Interviewer: The target is an acyl carrier protein from Lentisphaerota, with this sequence: MTREEIMEAVNATFVEMLEVPREELSPEKEIFKDLGLDSLDMVDLMIGLQRRFGVSLRQNEEIRKIVTLGDVYDFFVKMEAKMREQGIDTSKGLGAAAQEMEKKTESPGNPPDNPA

The starting nanobody, numbered sequentially along its chain, is: QVQLVETGGGLVQAGGSLRLSCAASGRLRDLVAVAWFRQAPGTEREFVALILLNGYTDYADSVKGRFVISRDNDKNMAYLQMNSLKSEDTAIYYCGASSNRERLYFGGPEDYDYWGQGTQVTVSS

Modelled complex:
């Protein structure tokens, strides 16, 4: 995905799930101070974006660095790059790629690699 | 200010179950996040589970499928149901909570503002 595609997906989720006016979305806007959102709004957003991008609120300590909407864009750009480095196909969207990763890590019993 | 008190710890045999309770002195619905952490001697506090006010939960990989966190906002109680206990689950278990609605990350001890004094869980083989 391109940065522009990632930005568009994030913006659409802000508008659709949180009813933020599209005209208020710019990279300099601070999530809590300028957009008037709280932690639960953002968790709901991130769950919605997980279907597109894949997010773990506990496993991604980098989430602490997010202050602005631009930081949200950068976070998902970095996540897309990490998935590509791991050989995961992101061309159908990060949510599909994250679901494939999640299936691999949530297997109900890790079968051994060796032939036991 | 919110006070948290853990109960339900004790000695249990491996494979057994235990349910921890965390009582809040104030309204639990004012606490955006409630979590359980644990600490064995000589180690750092380790994340176990969290539950948010919107019902989102997450678990440490080592406890997934065995532990269940829940909250009852009407009773101002949170719980940790621990099943299939193992010796490595032996630790002091701490209930932590945050009322900070401007926080996106709840994975570390520094992300929580209120703590109980802890309850000992000992799993014997």

Designer: All structures and outcomes here are model predictions, untested by experiment.

Interviewer: The first step is L104P, in the binder's CDR3. What does the leucine touch?

Designer: It nestles against the target's F32, M42, I63 and I66. The predicted effect is negative. Proline reaches only F32 and M42, and the pose shifts. It is probably too short and rigid for this hydrophobic patch.

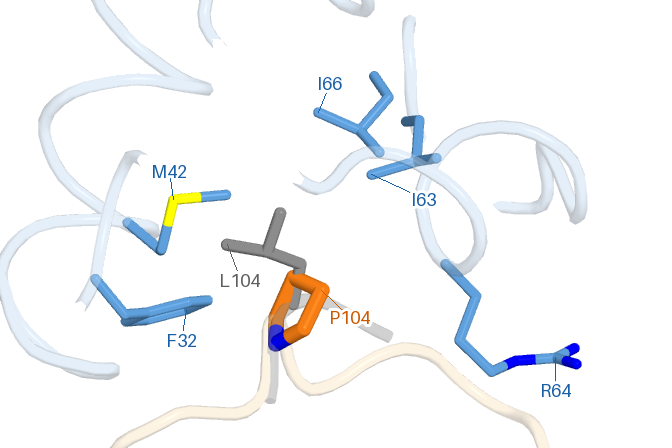
L104P near target F32, M42, I63 and I66, with the old side chain gray, the new orange and the target blue. Only one of the repeated predictions is pictured each time, with dashes for its possible hydrogen bonds; some don't hold up in repeat predictions, and the text doesn't count them.

Interviewer: What about D58R/R101V?

Designer: The binder's D58, in CDR2, forms a salt bridge with target R58, and its R101, in CDR3, forms one with target D38. The variant is far less likely to bind, by the model, and has no reliable pose. Placing arginine opposite arginine may cause repulsion, but the mutations aren't tested separately.

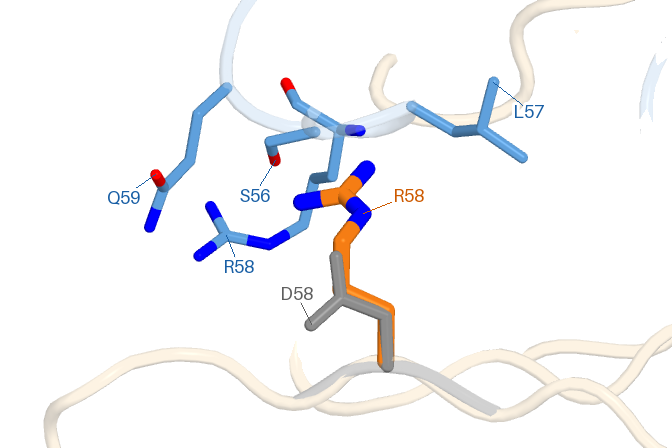
D58R laid onto the earlier pose, near target L57, R58 and Q59.

Interviewer: And N54W, in CDR2?

Designer: The asparagine rests on target L40 and hydrogen-bonds to D44. This underperforms badly in silico, with no convincing placement on the target. Tryptophan may be too bulky to preserve that polar contact.

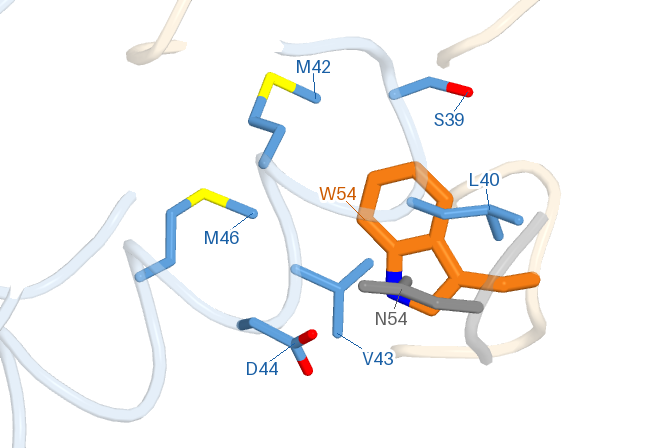
N54W near target L40, V43 and D44.

Interviewer: How does N54R/F106N fare?

Designer: It replaces the same asparagine, along with a CDR3 phenylalanine that only grazes target L57. The predicted effect is strongly negative, again without a trustworthy pose. Arginine could in principle pair with target D44, so size may matter more than charge here, though F106N could also be responsible.

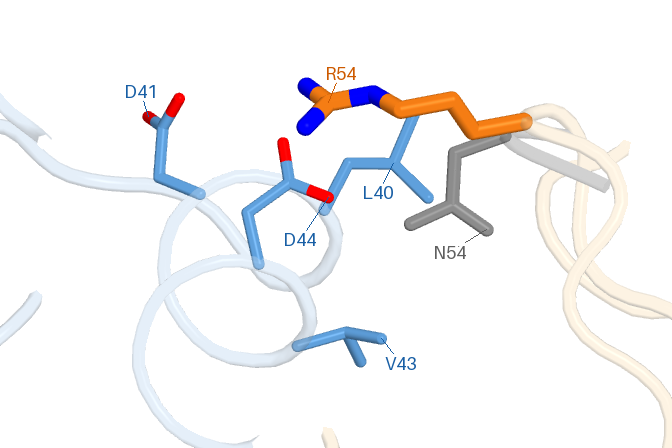
N54R laid onto the earlier pose, near target L40, D41 and D44.

Interviewer: What happens with R101S/L104I?

Designer: Besides pairing with target D38, the binder's R101 hydrogen-bonds to S39 through its backbone, while L104 fills the hydrophobic patch. Predicted binding is essentially unchanged. Serine loses D38 but keeps the backbone bonds, and isoleucine touches the same residues as leucine. That salt bridge looks dispensable.

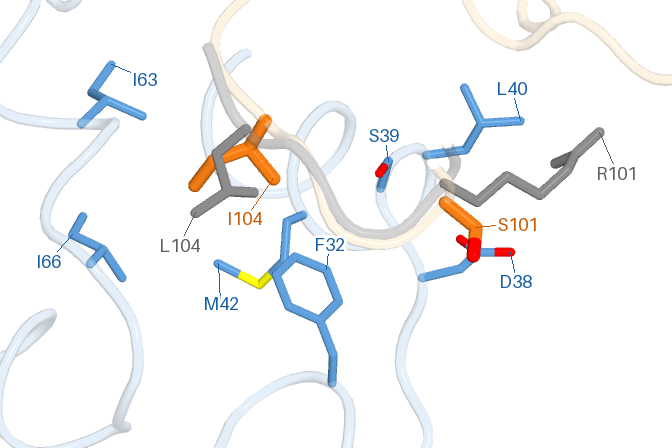
R101S/L104I near target F32, D38, S39, M42 and I63.

Interviewer: Next is D58L/Y105W.

Designer: The aspartate pairs with target R58. The binder's Y105, in CDR3, lies along target L57, R58, N60, E61, I63 and R64, and hydrogen-bonds to the R58 backbone. In silico, the variant is level with the incumbent, still the starting design. In a shifted pose, leucine leans on target R58 and tryptophan covers L57, R58 and I63. Nonpolar packing may offset the lost polar bonds.

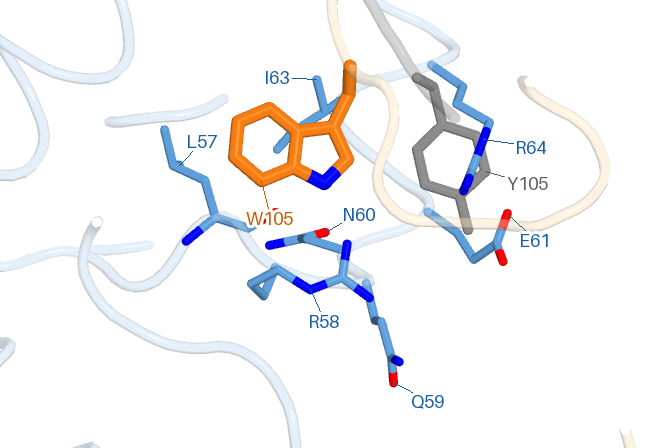
Y105W near target L57, R58, I63 and R64.

Interviewer: What does L104V do?

Designer: It shortens the side chain in the target's hydrophobic patch. By the model, the design is less likely to bind. Valine retains F32, M42 and I63 but misses I66, as proline does, suggesting that reach matters.

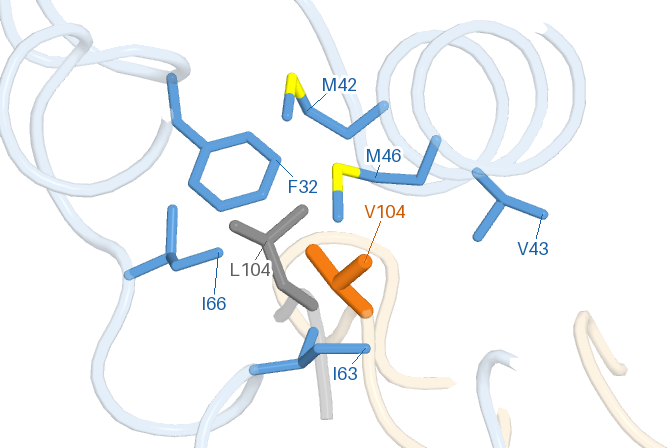
L104V near target F32, M42, I63 and I66.

Interviewer: And L104F?

Designer: That puts an aromatic ring in the same patch. The predicted effect is neutral. Phenylalanine keeps leucine's partners and adds target M46, while the binder's F106 gains a backbone hydrogen bond with target L57. The patch apparently accepts extra bulk without rewarding it.

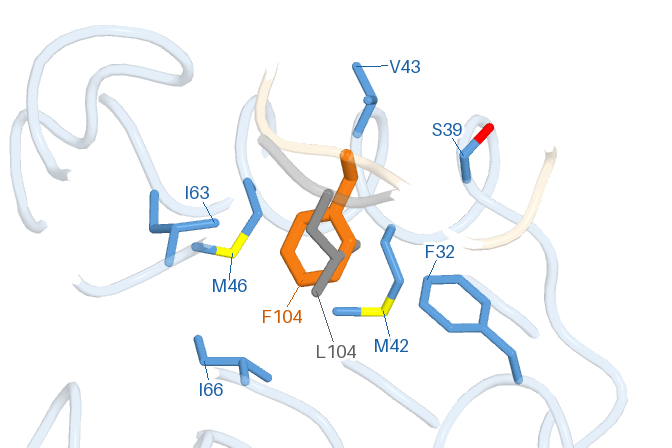
L104F near target F32, M42, M46, I63 and I66.

Interviewer: What about G108Y, further along CDR3?

Designer: The glycine just brushes target R64. This outperforms the incumbent in silico and takes its place. Tyrosine lies against target Q59, N60, E61 and R64, hydrogen-bonding to the backbone from Q59 to E61. The pose shifts, and the binder's Y105 loses its bond to the target R58 backbone. The gain plausibly comes from covering a polar surface that glycine leaves mostly bare.

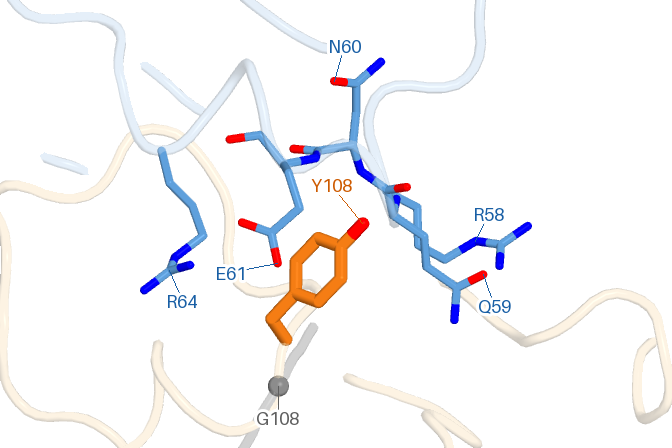
G108Y near target Q59, N60, E61 and R64.

Interviewer: With Y108 in place, how does R103Q do?

Designer: This CDR3 arginine hydrogen-bonds to target S39 through its backbone. The mutation makes binding less likely, by the model. Glutamine keeps that bond, so the local contacts don't explain it. The cause may be indirect, since the binder's Y108 lets go of target Q59 and its F106 leaves S39.

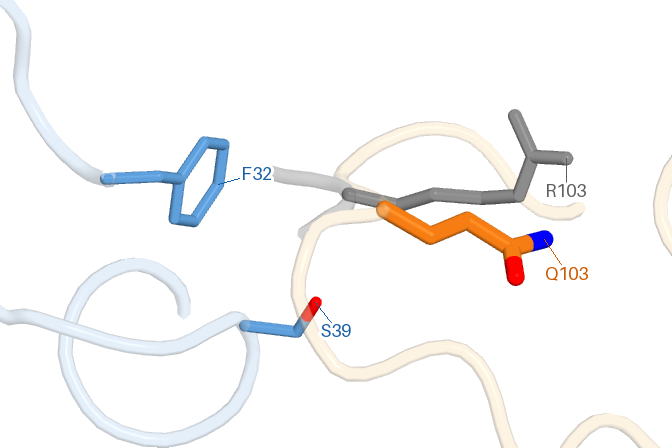
R103Q near target F32 and S39.

Interviewer: And Y59S, in CDR2?

Designer: The tyrosine also uses its backbone, bonding to target R58. The prediction hardly changes. Serine preserves the bond despite a shift in pose, so the ring seems unnecessary.

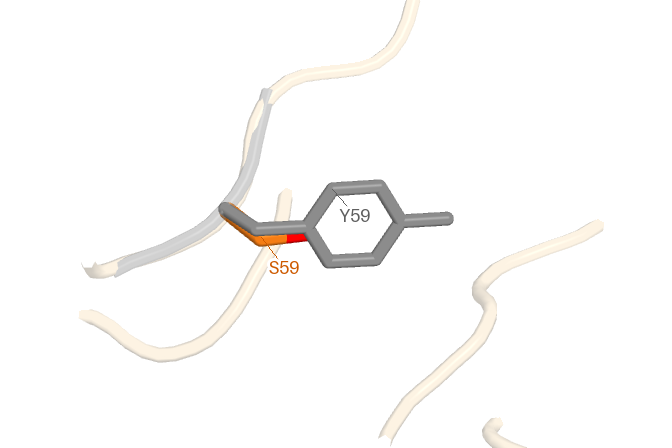
Y59S, with the old binder laid onto the new pose and no target residue close enough to draw.

Interviewer: What about R103G/Y108G?

Designer: These replace the arginine beside target S39 and the tyrosine covering Q59 to E61 and R64. The predicted effect is large and negative. The glycines barely meet the target, the pose moves, and the binder's E102 also loses its backbone bond to S39. Giving up the tyrosine probably contributes, and a more flexible loop may add to the cost.

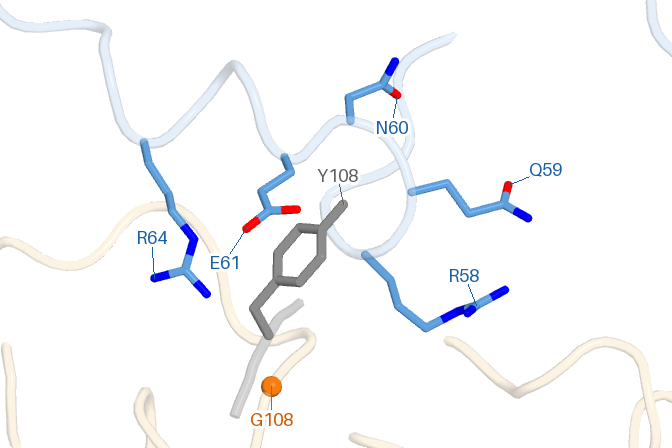
Y108G near target Q59, N60, E61 and R64.

Interviewer: How does Y59F/D111N compare?

Designer: The binder's Y59 has its backbone bond to target R58, and D111, in CDR3, forms a salt bridge with target R64. The variant matches the incumbent in silico. Both interactions fade as the pose shifts, but the binder's E110 pairs with R64 instead, which may compensate.

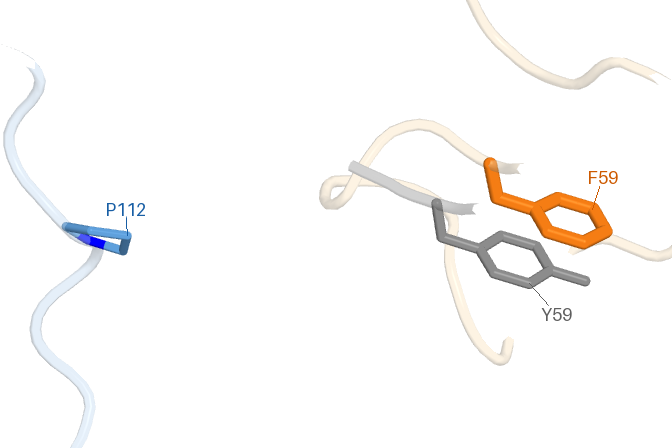
Y59F near target P112.

Interviewer: Then G55N/Y56N, both in CDR2?

Designer: The glycine has no lasting contact, while the tyrosine rests on target V43 and I47. The model finds this design more likely to bind, and it becomes the incumbent. The binder's N56 hydrogen-bonds to target D44, while N55 stays unengaged. In the shifted pose, the binder's D58 bonds to target Q50 and its L104 reaches M46. A small amide may suit the acidic D44 better than a ring, though neither mutation is isolated.

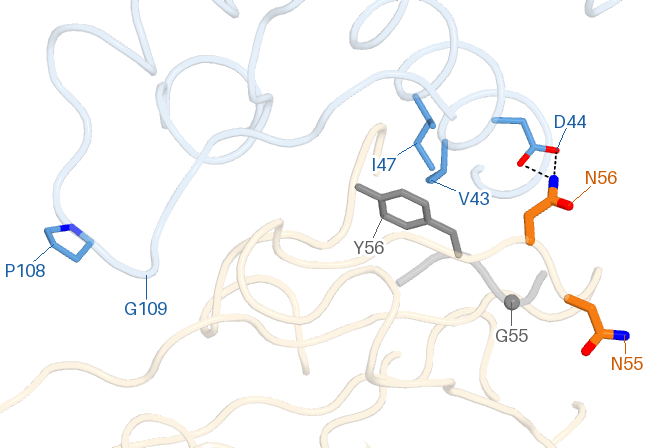
G55N/Y56N near target V43, D44 and I47.

Interviewer: On that background, what does Y59N/Y105F do?

Designer: The binder's Y59 still bonds to target R58 through its backbone. Its Y105 now sits against target V43, I47, L57, R58 and I63, and also hydrogen-bonds to R58. The variant underperforms by a wide margin in silico. Both bonds disappear, and phenylalanine loses I63. Since position 59 tolerates other replacements earlier, the missing hydroxyl at 105 is a suspect. But the earlier tryptophan variant holds level without one, so the cause remains uncertain.

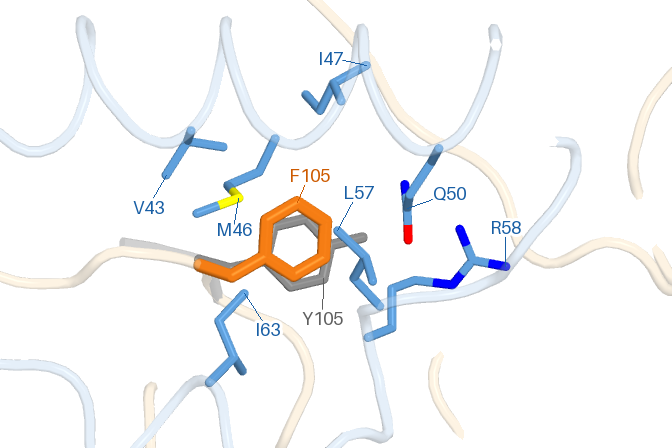
Y105F near target V43, I47, L57, R58 and I63.

Interviewer: And G107R, in CDR3?

Designer: The glycine lightly touches target R58. The predicted effect is negative. Arginine settles against target Q59, the pose shifts, and the binder's D58 loses its links to target Q50 and R58. A long, positive side chain near the target's arginine may disturb that network.

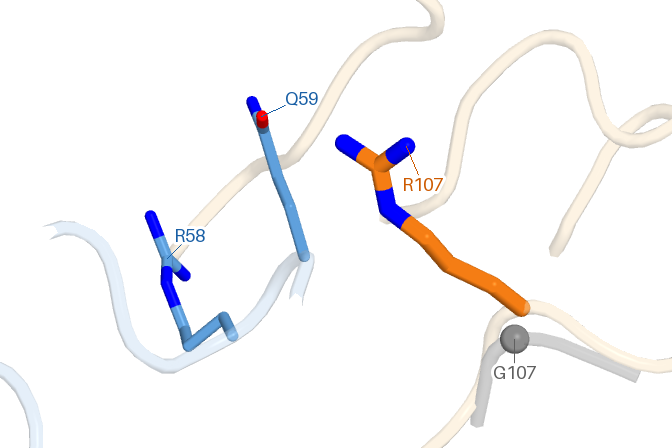
G107R, with the old binder laid onto the new pose, near target R58 and Q59.

Interviewer: Which design is best overall?

Designer: The one carrying G55N/Y56N/G108Y. By the model, it is far more likely to bind than the start, although its predicted interface is only moderately certain. Its sequence is: QVQLVETGGGLVQAGGSLRLSCAASGRLRDLVAVAWFRQAPGTEREFVALILLNNNTDYADSVKGRFVISRDNDKNMAYLQMNSLKSEDTAIYYCGASSNRERLYFGYPEDYDYWGQGTQVTVSS

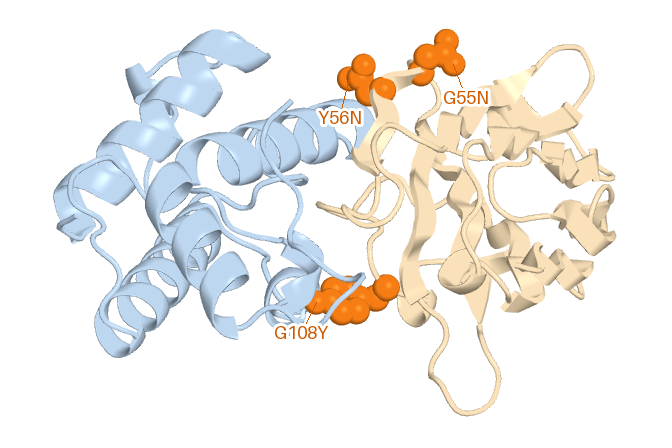
The final complex, with the target pale blue, the binder pale orange and side chains that differ from the start as orange spheres.

Interviewer: So what does this target want from a binder?

Designer: In CDR3, the predictions favor a hydrophobic side chain at 104 long enough to reach target I66 as well as F32 and M42: leucine, isoleucine or phenylalanine. They favor tyrosine at 108 against the target backbone around N60 and E61, and keeping tyrosine at 105 beside target R58. The binder's backbone from 100 to 103 holds target S39, with arginine preferred at 103 and apparently optional at 101.

In CDR2, they favor asparagines at 54 and 56 facing target D44, the latter seen only together with N55. Aspartate at 58 suits target Q50 and R58.

They disfavor proline or valine at 104, tryptophan at 54 and arginine at 107. Arginine at 54 or 58, phenylalanine at 105 and glycine at 103 also look risky, though each appears only alongside another mutation.